# Shaping a minibinder against L-rhamnose mutarotase

The target is L-rhamnose mutarotase from Paenibacillaceae, an enzyme that interconverts the anomers of rhamnose. The site spans strand residues, neighbouring helices and loops, and our 78-residue minibinder meets it with its helices and a connecting loop. All structures and outcomes here are model predictions, not experimental results.

Target sequence: MRTNREIRVARLKWDSIGEYRHLHDHIPEQNVKHIIQAGYTELQIFLLDDLLIMLTELDPSQALPDRVIDEQVEKEWHEKTGRCFESEWQQVDTIFDLQQLLNKG

Starting binder: MSRRERRAREELIRAFHEIIAELNAALRARGLPELPSDEGSPLLRNLLSFPEYPYSAKQARLVAEHNYERHVEELRAR

Structure prediction before any mutation:
């Protein structure tokens, strides 16, 4: 029970959808390494029109506490991707979970 | 820093303070050295490292709890 899965949503500016897709088609290797070092064992972004849906799986034992983050690389990535956003990432509530229901017994 | 980034950052900082207070209370009850809780905290820096794919409050708690477990284990190994 150590792996965490979460879904978040955001909206892109309509005129930035193509740019956002292009940026992620060409994500730099260093940004990928930073994602892995955060402990994310999965990170998927789905797109429906202007709606982004992000699934993250986190294993906290893989989050490196003494990791070296290239802050300039992260700043540049955030500036490029952030310009595309109309709204910020927002947590999605889970209103039904079959496995949690079955485990309650 | 964008308005969006500022709000997400503030939420994580608030979550950090709640989490670290709980963990440090547990450390005090055990008579163990507390984790840094100020703005220079390495844990806080790590929680804030990913502005585009930020931890949620729940994810931040899981990372902090694992860091606490490592802290306790390192103290036992001394």
């Amino acid at each position: 029970m150590r792996t965490n899965r979460e879904i978040r949503v955001a909206r892109l500016k309509w005129d930035s959808i193509g740019e956002y897709r292009h940026l992620h088609d060409h994500i730099p290797e260093q940004n990928v390494k930073h994602i892995i070092q955060a402990g994310y064992t999965e990170l998927q972004i789905f797109l429906l029109d202007d709606l982004l849906i992000m699934l993250t799986e986190l294993d906290p034992s893989q989050a490196l506490p003494d990791r070296v983050i290239d802050e300039q690389v992260e700043k540049e990535w955030h500036e490029k991707t952030g310009r595309c956003f109309e709204s910020e990432w927002q947590q999605v509530d889970t209103i039904f979970d079959l496995q949690q229901l079955l485990n309650k017994g | 820093m964008s308005r969006r980034e500022r709000r997400a950052r503030e939420e994580l900082i608030r979550a950090f303070h709640e989490i670290i207070a709980e963990l440090n209370a547990a450390l005090r009850a055990r008579g163990l050295p507390e984790l840094p809780s100020d703005e220079g905290s390495p844990l806080l820096r790590n929680l804030l490292s990913f502005p585009e794919y930020p931890y949620s409050a729940k994810q931040a708690r899981l990372v902090a709890e694992h860091n606490y477990e490592r802290h306790v284990e390192e103290l036992r190994a001394r």

Each variant is built on the best design so far and compared with it.

## Ser56 to Leu

The binder's loop residue Ser56 hydrogen-bonds to target Glu6. Leucine here is predicted to render the binder far less potent. No reliable pose emerges, plausibly because a bulky hydrocarbon cannot replace a small hydroxyl beside a carboxylate. Ser56 stays.

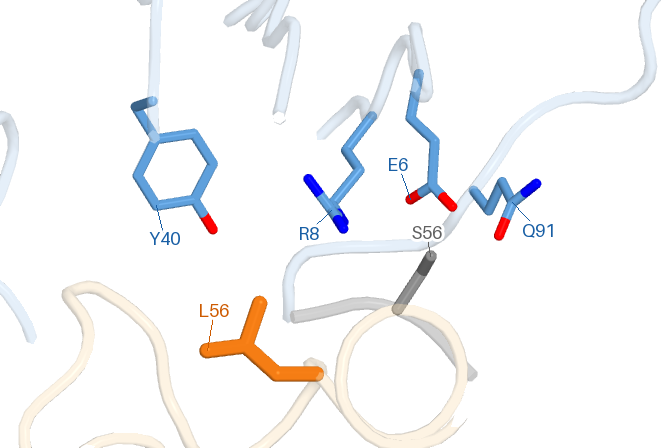
Ser56 to Leu near target Glu6, Arg8 and Tyr40, with the old side chain gray, the new one orange and target residues blue. Dashes in these pictures mark polar contacts in a single prediction; the text goes by what most predictions agree on, which may be fewer bonds.

## Gln59 to Asn

Gln59, in the binder's third helix, hydrogen-bonds to target Asn4, Arg8 and Thr56 and rests against Glu6 and Leu58. The Asn59 form is predicted to grip the target more tightly, and is carried forward. It bonds to target Asn4 and Glu6 and still touches Leu58, while binder Lys58 now reaches Asn4. The shorter amide may let the helix settle better against the strand.

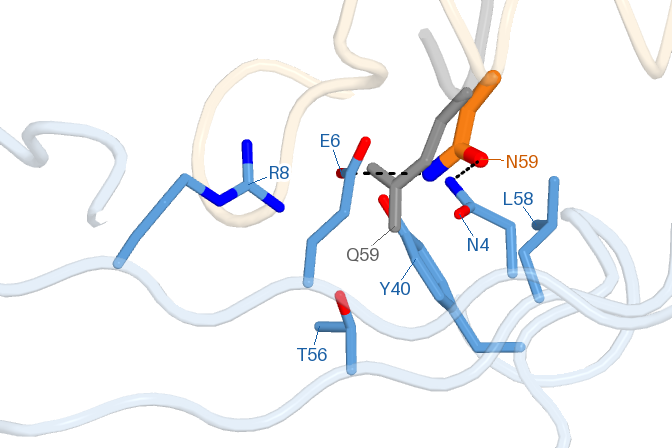
Gln59 to Asn, with target Asn4, Glu6, Arg8, Thr56 and Leu58.

## Glu52 to Ser and His66 to Asn

The binder's loop residue Glu52 lies against target Trp77 and hydrogen-bonds to His78, Thr81 and, through its backbone, Trp89. In the third helix, His66 touches target Pro60 and Ser61. This variant is a stronger predicted binder, and both substitutions are kept. Ser52 bonds to target Glu74, while Asn66 adds a bond to the target's Pro60 backbone. Removing a negative charge near Glu74 may help, though neither change is tested alone.

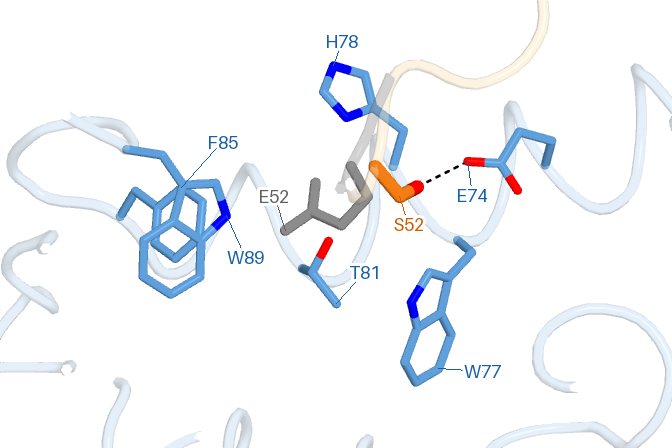
Glu52 to Ser, with target Glu74, Trp77, His78 and Thr81.

## Tyr55 to Phe and Lys58 to Glu

The binder's Tyr55 sits among target Ala38, Tyr40 and Leu58, hydrogen-bonding to Arg67 and the Ala38 backbone. Binder Lys58 leans on target Asn4. Together, the substitutions render the binder far less potent in the prediction, and are dropped. The model finds no convincing pose; the missing hydroxyl, the reversed charge or both could be responsible.

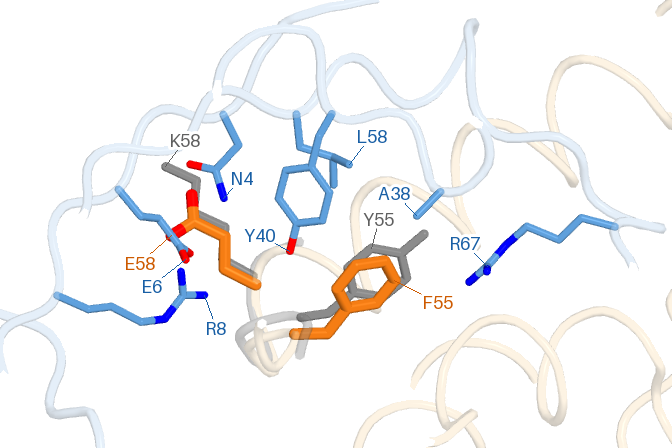
Tyr55 to Phe and Lys58 to Glu, with target Asn4, Glu6, Ala38 and Tyr40.

## Val63 to Ile

Val63, on the binder's third helix, touches target Pro60 and Ala63. The Ile63 form is expected to grip about as tightly, so valine stays for now. Isoleucine also reaches target Leu58, but contacts lost at binder Ser49 and Asn66 may offset that.

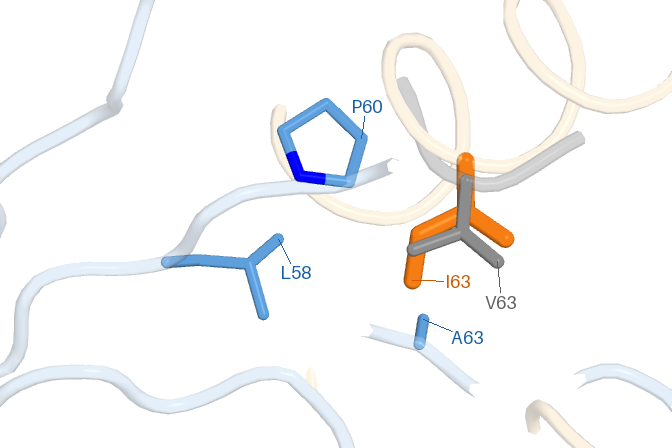
Val63 to Ile, with target Leu58, Pro60 and Ala63.

## Leu62 to Met, Val63 to Ile and Asn67 to Val

Along the binder's third helix, Leu62 touches target Asn4 and Pro60, Val63 touches Pro60 and Ala63, and Asn67 only grazes Pro65. This variant is a stronger predicted binder and becomes the best design so far. Met62 extends to target Arg2 and Thr3, Ile63 reaches Leu58, and Val67 sits against Pro65. Fuller nonpolar packing probably helps. Since Ile63 alone made little difference, the gain likely needs at least one of its companions.

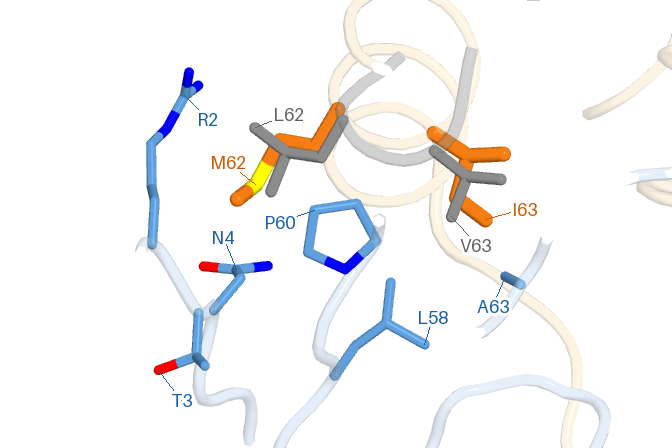
Leu62 to Met and Val63 to Ile, with target Arg2, Thr3, Asn4, Leu58 and Pro60.

## Asn46 to Asp and Asn66 to Leu

Asn46, in the binder's second helix, hydrogen-bonds to the backbone of target Ala63 and touches Pro65. Binder Asn66 rests on target Pro60 and Ser61. The pair is predicted to render the binder far less potent, and is discarded. There is no dependable pose to inspect, but both changes remove amides that could partner the target's backbone.

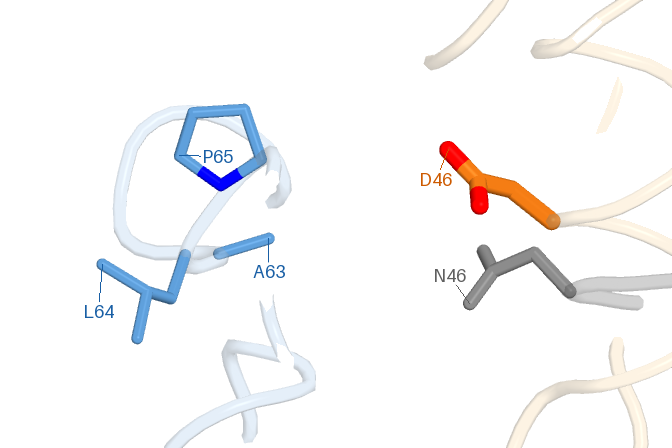
Asn46 to Asp, with target Ala63, Leu64 and Pro65.

## Arg4 to Trp, Asn59 to Leu and Glu65 to Phe

Arg4, in the binder's first helix, bonds to the backbone of target Glu86 and lies along Ser87 and Glu88. Binder Asn59 bonds to target Asn4 and Glu6, and binder Glu65 forms a salt bridge with target Arg2. This form grips far less tightly in the model, so none is kept. Trp4 spreads across target His78, Phe85 and Trp89, among others, but Leu59 merely touches its former partners and Phe65 finds no steady contact. The added packing apparently cannot replace the polar interactions.

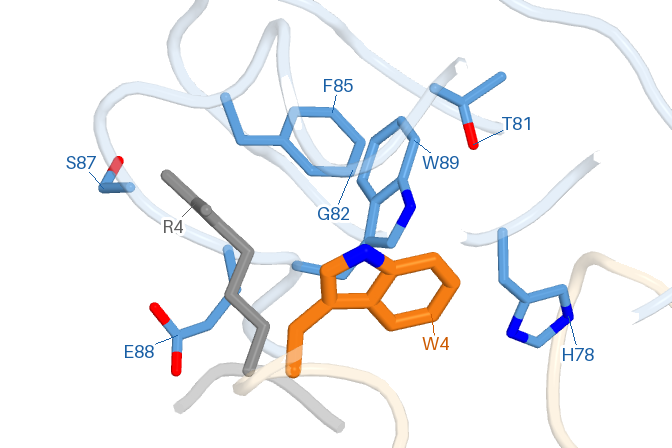
Arg4 to Trp, with target His78, Phe85, Glu88 and Trp89.

## Pro51 to Ala

The binder's loop residue Pro51 rests against target Glu74 and His78. The alanine variant is a far weaker predicted binder, so proline stays. Ala51 makes no lasting contact, and neighbouring Phe50 loses target His34, Gln37 and Ile69. Proline probably shapes the loop as well as supplying a packing surface.

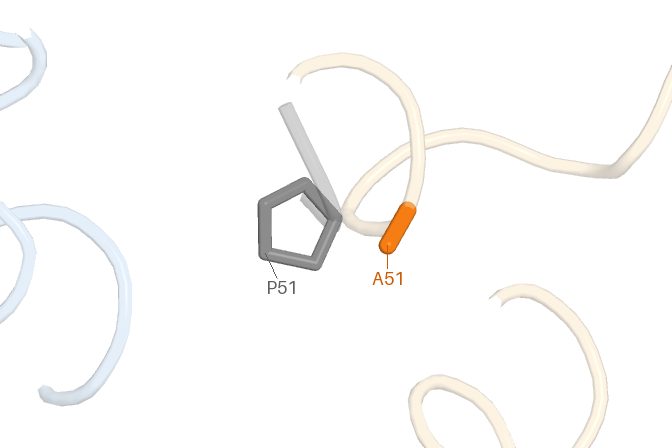
Pro51 to Ala, with the old binder laid onto the new pose and no target residue close enough to draw.

## Asn46 to Asp

This time only the binder's Asn46 changes, the residue that bonds to the target's Ala63 backbone and touches Pro65. Aspartate renders the binder far less potent in the prediction, and is dropped. It forms a salt bridge with target Arg67, but the original contacts go and binder Phe50 loses target Gln37 and Ile69. A carboxylate cannot donate a hydrogen bond to a backbone carbonyl, which may also explain the earlier Asp46 variant.

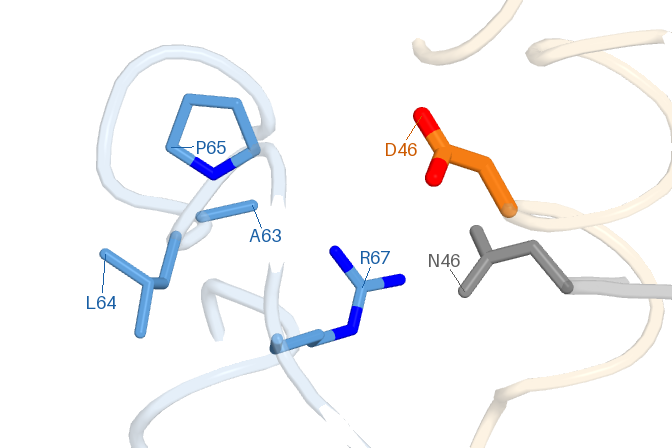
Asn46 to Asp, with target Ala63, Pro65 and Arg67.

## Arg4 to Trp and Tyr55 to Leu

The binder's Arg4 lies along target Glu86 to Glu88, while its Tyr55 bonds to the target's Ala38 backbone and touches Tyr40 and Leu58. This form is predicted to grip far less tightly, and is set aside. Trp4 retains only target Glu88, and Leu55 only Tyr40. Both lose a backbone hydrogen bond, so either could account for the decline.

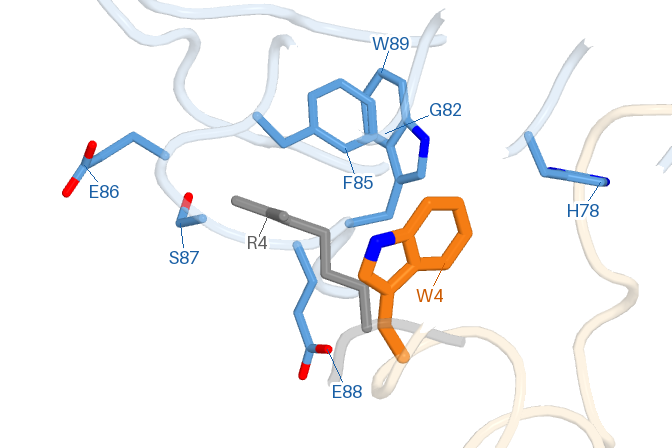
Arg4 to Trp, with target Glu86, Ser87, Glu88 and Trp89.

## Arg4 to Thr, Pro51 to Ser and Arg70 to Ile

In the binder, Arg4 follows the target's Glu86 loop, Pro51 meets target Glu74 and His78, and Arg70, in the third helix, just brushes target Ser61 and Leu64. This variant is a weaker predicted binder and is not kept. Thr4 scarcely reaches target Glu88, Ser51 scarcely reaches Glu74, and Ile70 has no steady partner. The shorter side chains seem to leave these patches uncovered.

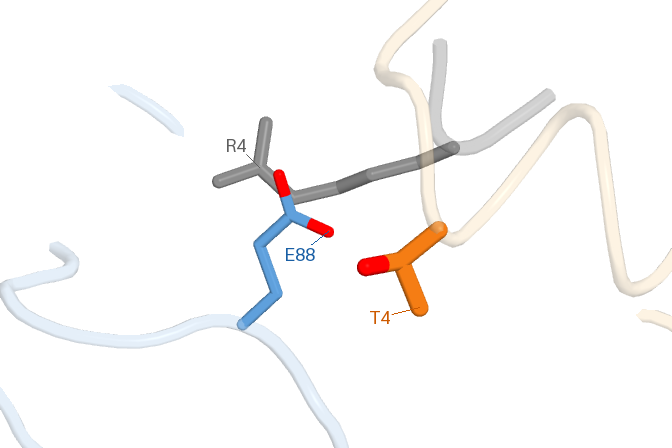
Arg4 to Thr near target Glu88, with the old binder laid onto the new pose.

## Phe50 to Val, Tyr53 to Ile and Asn66 to Lys

The binder's Phe50 covers target His34, Gln37, Ala38 and Ile69. Its Tyr53 nestles among target Ile35, Tyr40, Leu43, Met54 and Trp77, hydrogen-bonding to His24 and Trp77, while its Asn66 touches target Pro60 and Ser61. The substitutions are predicted to render the binder far less potent, and are discarded. Lys66 keeps the same neighbours, but Val50 touches only target His34 and Ile35, and Ile53 only Tyr40 and Leu43. Branched aliphatics probably underfill the space the rings occupied.

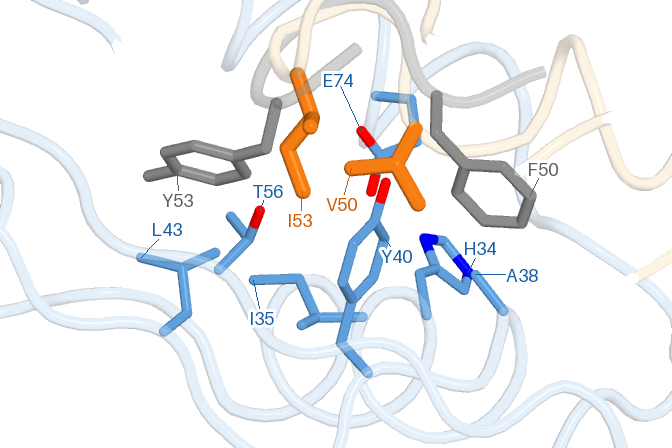
Tyr53 to Ile and Phe50 to Val, with target His34, Ile35, Tyr40 and Leu43.

## Pro54 to Leu

The binder's loop residue Pro54 touches target Trp89, and its backbone bonds to Arg8 and Tyr40. The Leu54 form is expected to grip far less tightly, so proline stays. Leucine lies against target Arg8, Tyr40 and Met54, but the Tyr40 bond disappears and the pose shifts. The ring likely holds the backbone in position for bonding.

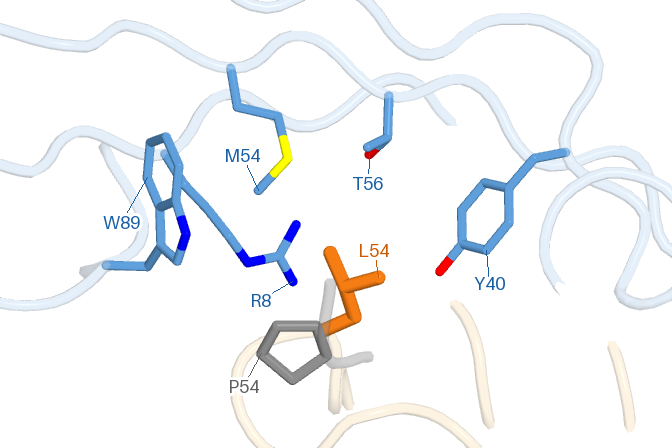
Pro54 to Leu, with target Arg8, Tyr40, Met54 and Trp89.

## Ser52 to Gly and Tyr55 to Lys

The binder's Ser52 bonds to target Glu74 and the His78 backbone, while its Tyr55 sits among target Ala38, Tyr40 and Leu58. This variant is a far weaker predicted binder and is dropped. No credible pose forms. Glycine may loosen the loop, and lysine may bring charge into a largely nonpolar niche.

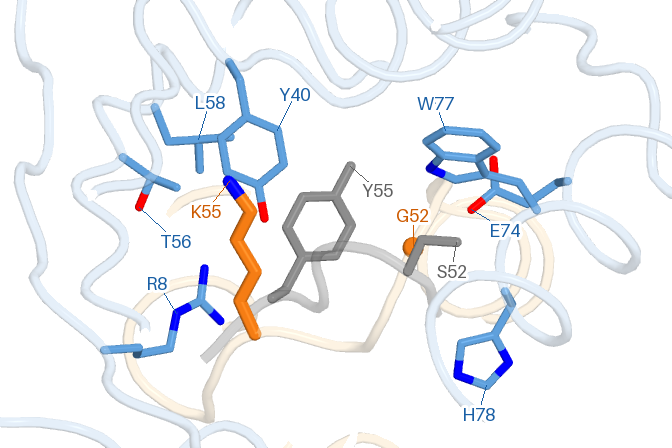
Tyr55 to Lys and Ser52 to Gly, laid onto the earlier design's pose, with target Tyr40, Leu58, Glu74 and His78.

## Pro51 to Gln and Tyr53 to Ile

The binder's Pro51 touches target Glu74 and His78, and its Tyr53 reaches into the pocket to bond with target His24 and Trp77. The pair renders the binder less potent in the model, and is not kept. Gln51 bonds to target Arg67 instead. Ile53 holds Tyr40, Leu43 and Met54 but lacks the hydroxyl's bonds, a likely cost. The contacts do not clearly explain why this decline is milder than with Ala51 alone.

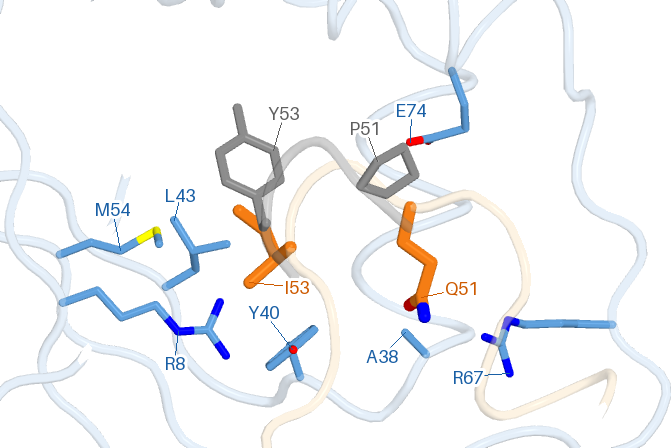
Tyr53 to Ile and Pro51 to Gln, with target Tyr40, Leu43, Met54 and Arg67.

## Lys58 to Glu

The binder's Lys58 now both touches and hydrogen-bonds to target Asn4. The Glu58 form is predicted to grip far less tightly, so lysine stays. No reliable pose appears, perhaps because glutamate repels nearby target Glu6. This substitution could explain the earlier result with Phe55, leaving that residue's own effect unknown.

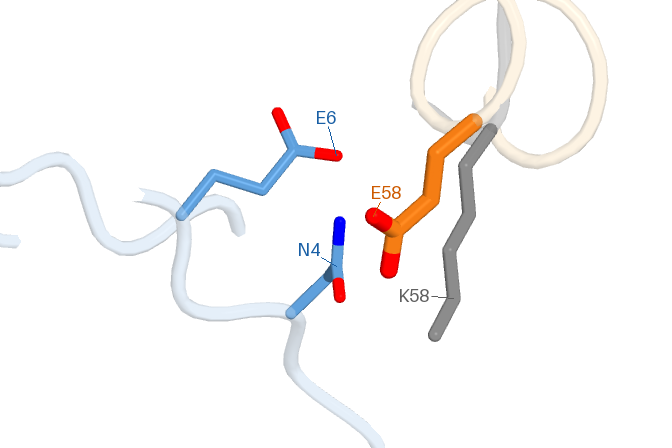
Lys58 to Glu, laid onto the earlier design's pose, with target Asn4 and Glu6.

## Asn59 to Ile and Val67 to Leu

The binder's Asn59 bonds to target Asn4 and Glu6, and its Val67 rests on target Pro65. This variant is a far weaker predicted binder and is discarded. The model cannot place it with confidence. As with Leu59, losing the amide is a plausible cause, though neither replacement is tested alone.

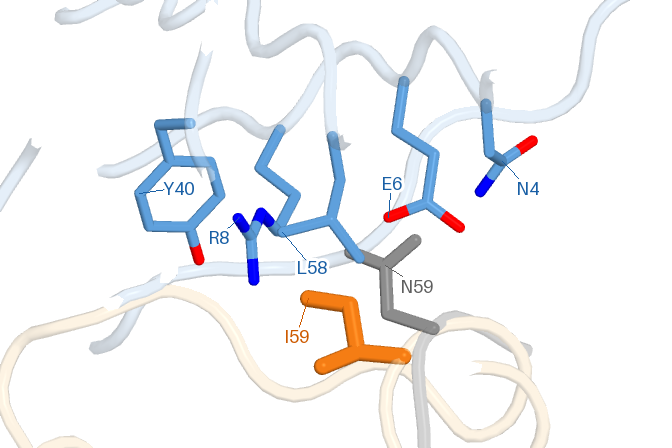
Asn59 to Ile, laid onto the earlier design's pose, with target Asn4, Glu6 and Leu58.

## The final design

The best design overall carries Glu52 to Ser, Gln59 to Asn, Leu62 to Met, Val63 to Ile, His66 to Asn and Asn67 to Val. It is predicted to bind far better than the start, with a confidently modelled interface.

Final binder: MSRRERRAREELIRAFHEIIAELNAALRARGLPELPSDEGSPLLRNLLSFPSYPYSAKNARMIAENVYERHVEELRAR

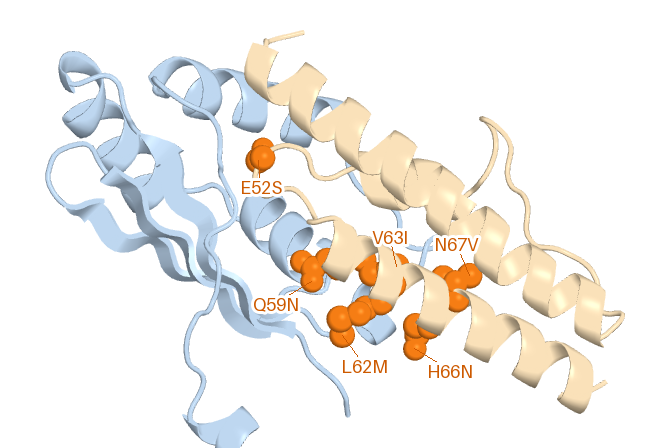
The final complex, with the target pale blue, the binder pale orange and side chains that differ from the start as orange spheres.

## What this target wants

The predictions favor a firmly shaped binder loop. Single substitutions support prolines at 51 and 54, and a small polar residue at 56 facing target Glu6. Combined substitutions suggest keeping Phe50 against the target's His34 helix, Ser52 beside Glu74, Tyr53 reaching His24 and Trp77, and Tyr55 against Ala38.

On the binder's third helix, they favor lysine at 58 and a short amide at 59, facing target Asn4 and Glu6. Beyond these, nonpolar Met62, Ile63 and Val67 together suit the surface around target Pro60 and Pro65. At the edges, binder position 46 prefers a neutral amide, and Arg4 appears worth keeping beside target Glu88.

The predictions argue against acidic residues at binder positions 46 and 58, hydrophobic replacements at 56 and probably 59, and swapping the loop's rings for open chains. A new salt bridge or extra packing does not appear to compensate when the loop's existing contacts are disturbed.